Designing a helical binder against cytidine deaminase

The chemical problem at this site on a Pseudomonadota cytidine deaminase was how to fit helices against a loop-rich surface, where aromatic rings lie among exposed backbone groups and scattered charges. The structures and binding effects described here were all computed, not measured.

Target sequence: MTSPAPDLFAAALATRAHSHSPYSGFKVGAAIRSESGRIHAGCNVENAAYPQGQCAEATAIGLMVAAGDRRIVEIVVVGGEAGSGLMCTPCGGCRQRIREFAGPDTPIHVYDAGSHRRSFTLGELLPFSFGPDNLGF

Starting binder: HHHHRRRVRRMARRLERYFMREINRMMREVQRRLDRNPRDPQAQYLYYDLEHMQVVLRHSSRNLRRTADEDWFYALRFLLRQFVMYMRSEIN

The predicted pose of the binder on its target:
């Protein structure tokens, strides 16, 4: 069985190593393939004032948009140590952030630092979502 | 020291139990909103935020028990207290 999006996994794993997570110790990396084919990778950035923290997916999306891209084709999230078997799906806020730039069939691959755990579609992770089309765009 | 490390491990287990109860309580509150309106978009992402924090808490608690780092215990507790306050404000 072939692990999905190995190039995205490599990028997400590399940026995960730079995570700023001194309060929880929970390191996350994310990597997005956008419509141009470019890869955008970011890690989580915790904050002493909890609500000011930023998830890895938000960092990756910010880089995607800053590069001029507006559509997520595929995303990998890496959240656990190698061999942990941890299933680190995106948090609710990040599922909503992904929805802004992605359709329901967009694949989301969840890895620990060593191996693929499971893939989802955005529609599976955020059914009945609120997005730009709900506002007439 | 062995006594210090044992104490920090006990504190970490109690921390996990306490905050897991708080998270489960909030998840039940959010679930009641979803039972009334399954298409409630705010309730959906609040539920997944709580679920995600369960994963973080289990992982962080396990690692804290392994390292027995007391300074890290206080940092994690502070993070979790802020999380609970924030989520309660969002839920009402």
């Amino acid at each position: 069985m072939t692990s999905p999006a190995p190039d995205l996994f490599a990028a997400a794993l590399a940026t995960r190593a730079h995570s700023h997570s001194p309060y929880s110790g929970f390191k996350v990396g994310a990597a997005i393939r956008s419509e141009s084919g470019r890869i955008h990778a970011g890690c989580n950035v915790e904050n002493a004032a909890y609500p000011q923290g930023q998830c890895a997916e938000a960092t990756a999306i910010g880089l995607m948009v800053a590069a001029g891209d507006r559509r997520i084709v595929e995303i990998v999230v890496v959240g656990g140590e190698a061999g942990s078997g941890l299933m680190c799906t995106p948090c609710g806020g990040c599922r909503q952030r992904i929805r802004e730039f992605a359709g329901p069939d967009t694949p989301i691959h969840v890895y620990d630092a060593g191996s693929h755990r499971r893939s989802f579609t955005l529609g599976e992770l955020l059914p009945f979502s609120f997005g730009p089309d709900n506002l007439g765009f | 020291h062995h006594h210090h490390r044992r104490r920090v491990r006990r504190m970490a287990r109690r921390l996990e139990r306490y905050f897991m109860r708080e998270i489960n309580r909030m998840m039940r509150e959010v679930q009641r909103r979803l039972d009334r309106n399954p298409r409630d978009p705010q309730a959906q992402y609040l539920y997944y935020d709580l679920e995600h924090m369960q994963v973080v808490l289990r992982h962080s608690s396990r690692n804290l028990r392994r390292t027995a780092d007391e300074d890290w215990f206080y940092a994690l507790r502070f993070l979790l207290r802020q999380f609970v306050m924030y989520m309660r404000s969002e839920i009402n």

The binder's second helix ran past the target's Phe128, Gly92 and Phe26, while its third lay against the target's Tyr23, Ser24 and Tyr50. Each variant carried mutations in the best binder so far, the parent, and was compared with it.

P41N with Y45E was predicted to be favorable. Binder Asn41 settled against the target's Phe130, which proline had only grazed. Glu45 kept the tyrosine's contact with target Gly92 and also reached Gln96, a plausible polar neighbor. Either mutation could have supplied the gain, and both entered the parent.

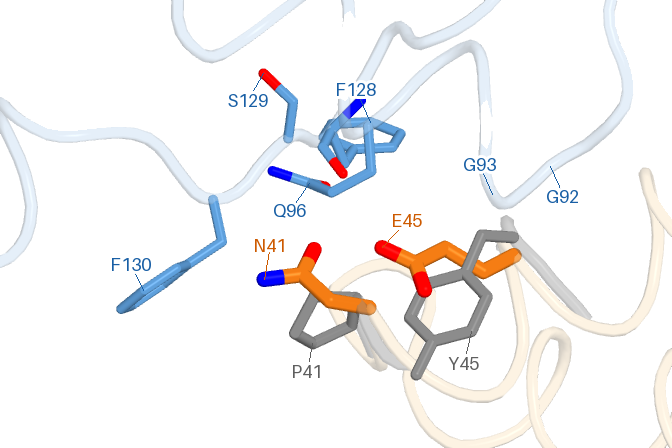
Y45E and P41N near target Gly92, Gln96 and Phe130, with old side chains gray, new ones orange and target residues blue. Here and below, any dashes link polar atoms that lie close in one sampled model; the text goes by what most predictions agree on, which may be fewer bonds.

In the Y48R variant, predicted recognition of the target was poorer. Binder Tyr48 had rested on the target's Gly92, Arg95 and Leu125. Arginine gained a hydrogen bond to the Leu125 backbone but put its positive charge beside Arg95, a likely repulsion. Binder Gln44 also lost its hold on target Leu126 and Phe128.

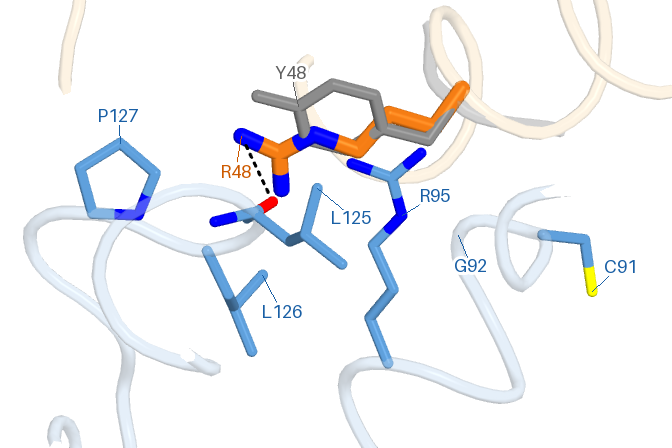
Y48R beside target Gly92, Arg95 and Leu125.

The Y86H variant's computed affinity was maintained, and the parent stayed. Histidine packed on the target's Tyr50 and Pro51 just as tyrosine had, suggesting that a smaller ring sufficed.

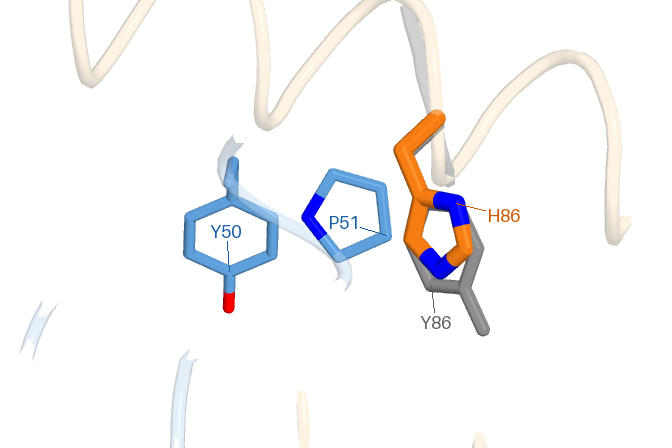
Y86H with target Tyr50 and Pro51.

Together, E45L, Y48W and V56F were strongly unfavorable in the model. Binder Leu45 kept the glutamate's contacts, but Trp48 held only target Arg95, giving up Gly92 and Leu125. Phe56 spread from target Phe26 onto Ser24, while neighboring binder residues lost hydrogen bonds to Ser24 and Glu81. The larger rings may have crowded the helix.

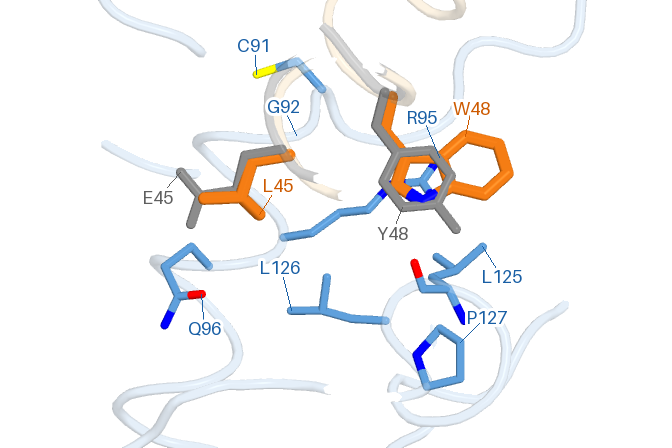
Y48W and E45L near target Gly92, Arg95, Gln96 and Leu125.

With R62S and F83L, modelled recognition was much poorer. Binder Ser62 gave up only a glancing contact with target Ser84, and Leu83 still touched target Tyr50. However, binder Met53 left Tyr50, and His59 and Asn63 lost their hydrogen bonds to target Glu81. Perhaps the phenylalanine had helped brace the two helices.

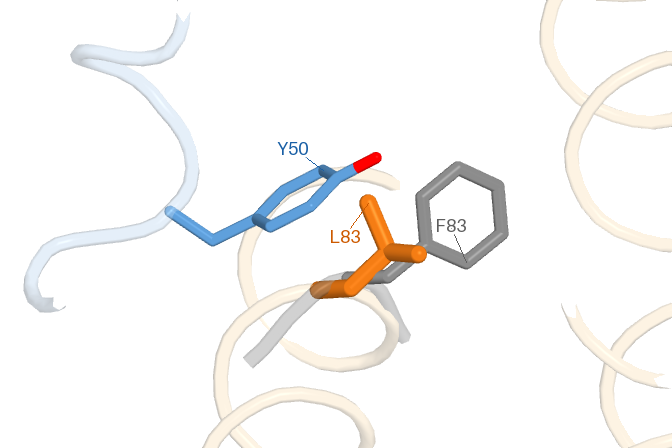
F83L with target Tyr50.

The N41Q variant's predicted affinity was essentially unchanged, so Asn41 stayed. The longer amide added target Ser129 to the Phe130 contact, while binder Gln44 slipped off target Leu126, apparently an even trade.

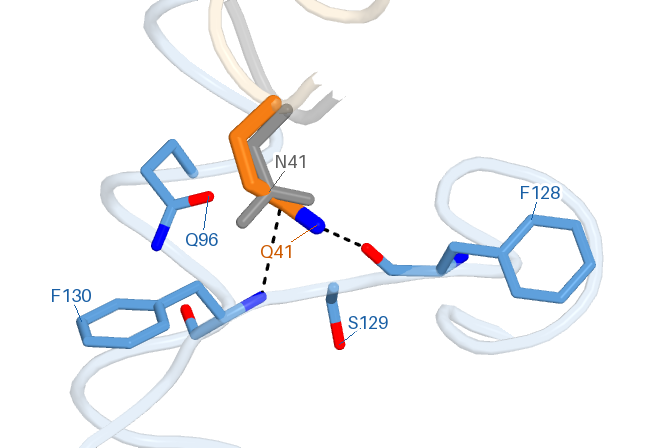
N41Q near target Ser129 and Phe130.

Pairing Q44I with L76H was computed to be unfavorable. Binder Gln44 had touched target Leu126 and hydrogen-bonded to the Phe128 backbone; isoleucine, lacking a polar tip, did neither. His76 added a bond to the target's Tyr23 backbone, but binder Ser60 lost its bond to target Ser24, and Phe78 left target Ala48.

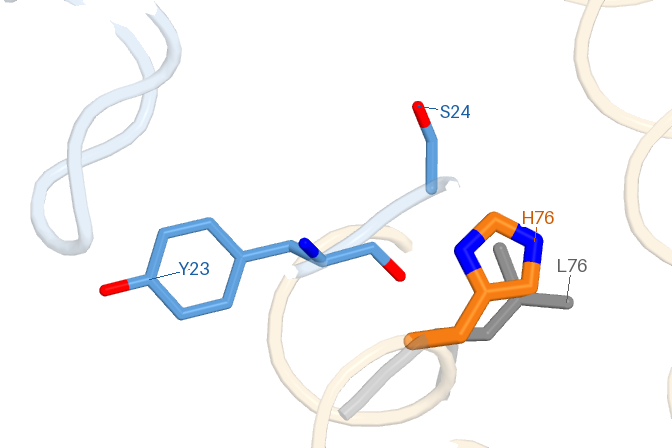
L76H beside target Tyr23 and Ser24.

In the L79F variant, predicted recognition was better. Phenylalanine kept the leucine's contacts with target Tyr23, Ser24 and Tyr50 and extended to Glu46. The broader ring probably filled the space between the tyrosines more completely, and it was carried forward.

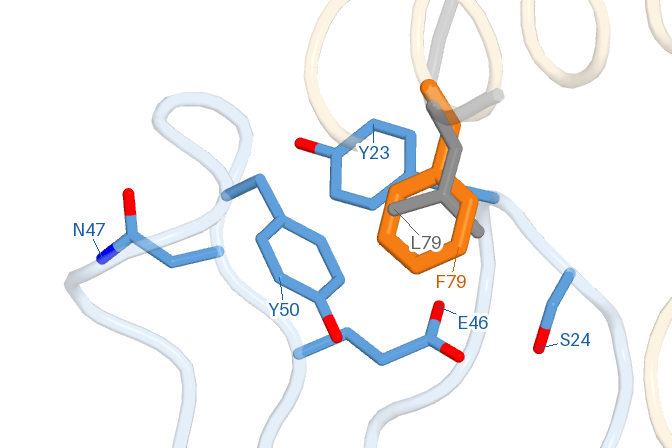
L79F among target Tyr23, Ser24, Glu46 and Tyr50.

With N63R, A75R and M85A, computed affinity held steady and the parent was retained. Binder Arg63 and His59 no longer bonded to target Glu81. Arg75 only brushed target Pro22 and Tyr23, though binder Trp72 gained a bond to the Pro22 backbone, possibly compensating. Neither residue at binder position 85 engaged the target consistently.

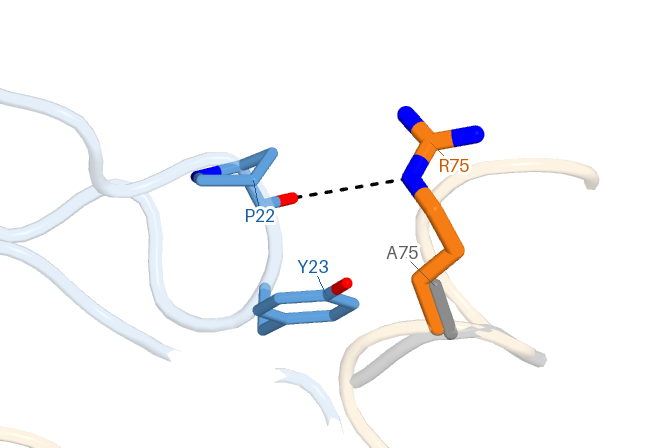
A75R near target Pro22 and Tyr23.

N41H with M53L was unfavorable in the prediction. Binder His41 improved on the asparagine's by then faint contacts, packing on target Phe130 and hydrogen-bonding to Gln96. The shorter Leu53, however, lost the methionine's contact with target Tyr50, which may have outweighed that.

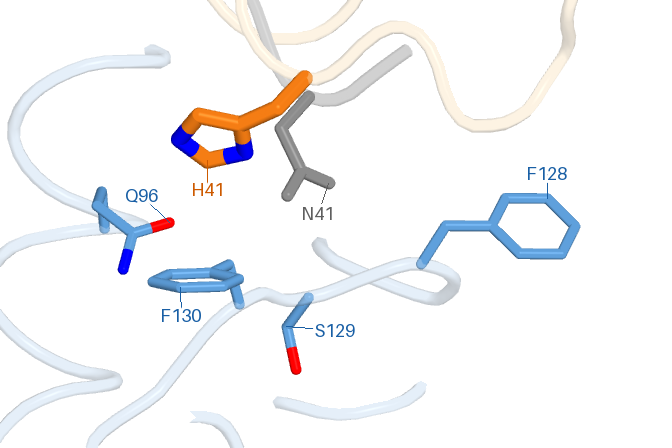
N41H near target Gln96 and Phe130.

In the D49Q and W72H variant, modelled recognition was poorer. Binder Asp49 had hydrogen-bonded to the backbone of target Gly92 and Gly93, where a short carboxylate is well suited to accept from helical NH groups. Glutamine hardly touched them. His72 likewise gave up the tryptophan's bond to the target's Tyr23 backbone and its packing on Ser24.

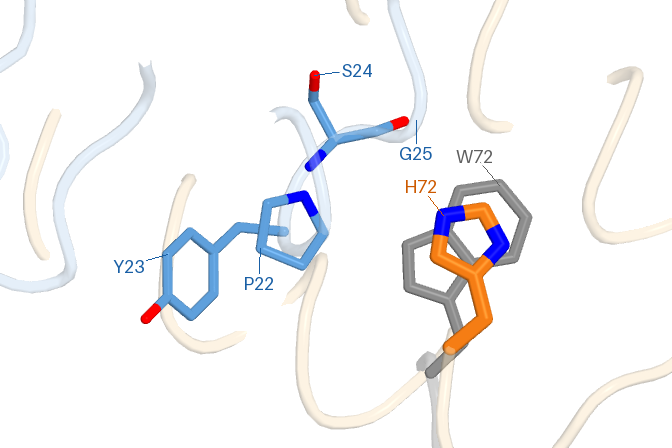
W72H beside target Pro22, Tyr23, Ser24 and Gly25.

With D49F, V56P and F79P, predicted affinity fell sharply. No reliable bound arrangement emerged, so new contacts could not be read. Prolines probably disrupted both interface helices, and phenylalanine could not reproduce the aspartate's hydrogen bonds.

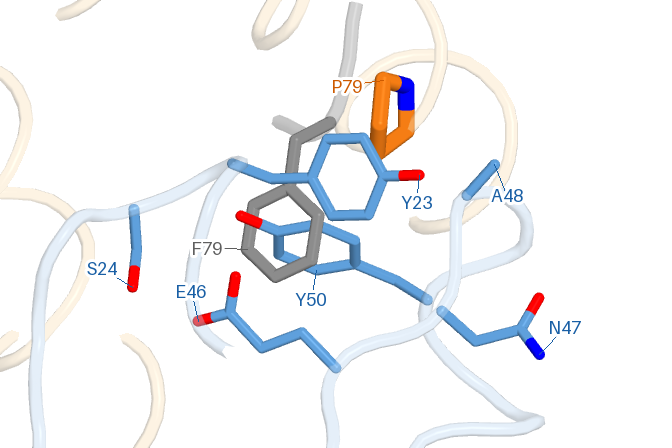
F79P with target Tyr23, Ser24, Glu46 and Tyr50.

The combination of V56S, N63Q and F83W was computed to be very unfavorable. Binder Ser56 and Trp83 still touched target Phe26 and Tyr50, respectively, but Gln63 and His59 lacked the parent's bonds to target Glu81. Binder Met53 again left Tyr50, as it had with F83L, hinting that position 83 needed a particular shape.

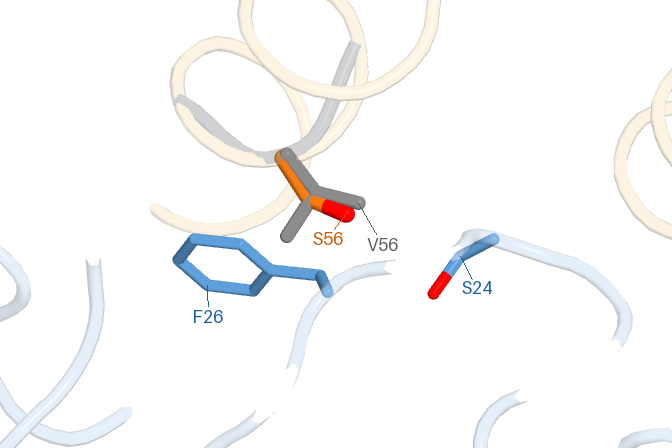
V56S beside target Ser24 and Phe26.

In the V56D, N63G and L76V variant, predicted recognition was much poorer. Binder Asp56 set a charge against the target's Phe26 ring, probably a costly place to shed water. Gly63 removed a bond to target Glu81 and may have loosened the helix, while His59 left Glu81 for target Gly25. Val76, like the leucine, made little contact, and binder Gln44 lost its bond to target Phe128.

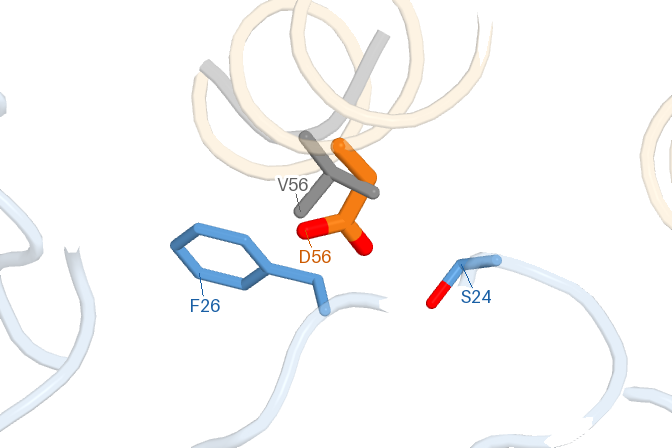
V56D beside target Ser24 and Phe26.

With H52K, A75R and Y86H, computed affinity increased, and all three joined the parent. Binder Lys52 preserved the histidine's bond to the target's Thr89 backbone and its packing on Cys91, and His86 kept the tyrosine's contacts. Arg75 now reached well beyond alanine, bonding to the target's Pro22 backbone and lying on Tyr23. That offered a plausible explanation, but A75R had earlier been part of a neutral variant and was never tested alone.

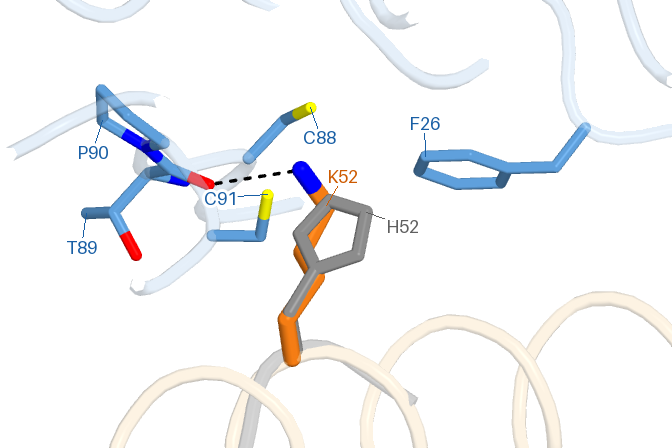
H52K near target Thr89 and Cys91.

K52V, V56L and F79V together were predicted to be strongly unfavorable. Binder Val52 could not donate the hydrogen bond to target Thr89, Val79 lost target Ser24 and Glu46, and Leu56 extended from target Phe26 onto Ser24. Binder Gln82 gained backbone bonds to target Ala48 and Tyr50, apparently too little to offset these changes and the bonds lost by binder Gln44, Asn63 and Arg75.

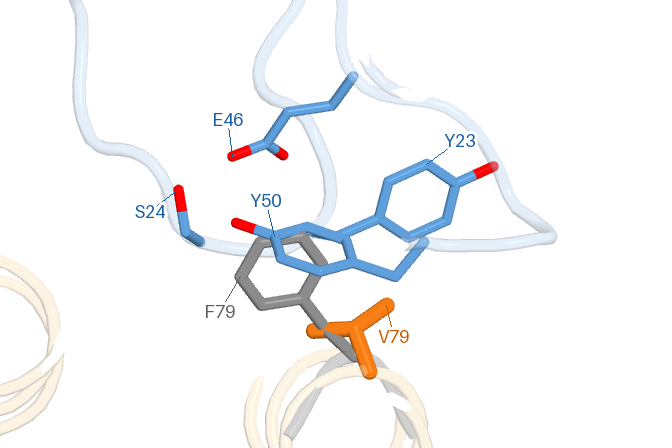
F79V among target Tyr23, Ser24, Glu46 and Tyr50.

The best design therefore carried P41N, Y45E, H52K, A75R, L79F and Y86H. It was predicted to bind far better than the start, through a confidently modelled interface.

Final binder: HHHHRRRVRRMARRLERYFMREINRMMREVQRRLDRNPRDNQAQELYYDLEKMQVVLRHSSRNLRRTADEDWFYRLRFFLRQFVMHMRSEIN

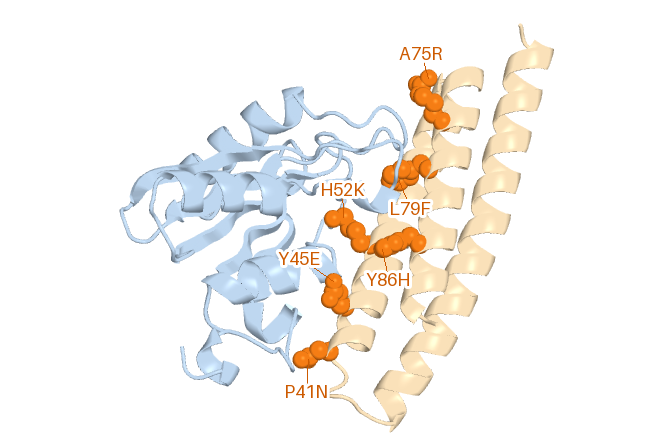
The final complex, with the target pale blue, the binder pale orange and side chains changed from the start as orange spheres.

For this target, the predictions favored polar side chains that reach exposed backbone: binder Gln44 to target Phe128, Asp49 to Gly92 and Gly93, Lys52 to Thr89, Trp72 to Tyr23 and Arg75 to Pro22. They also favored close packing, most clearly by binder Phe79 between target Tyr23 and Tyr50, and by binder Tyr48 against target Arg95. Binder Met53 and Phe83 on target Tyr50, and the compact Val56 on target Phe26, looked worth keeping, although none was changed alone. Binder positions 41 and 86 tolerated similar residues, and the bonds from binder His59 and Asn63 to target Glu81 seemed useful but not indispensable. The predictions argued against positive charge beside target Arg95 and, less directly, against charge facing Phe26, prolines within the interface helices, and nonpolar replacements for side chains that bond to the target's backbone.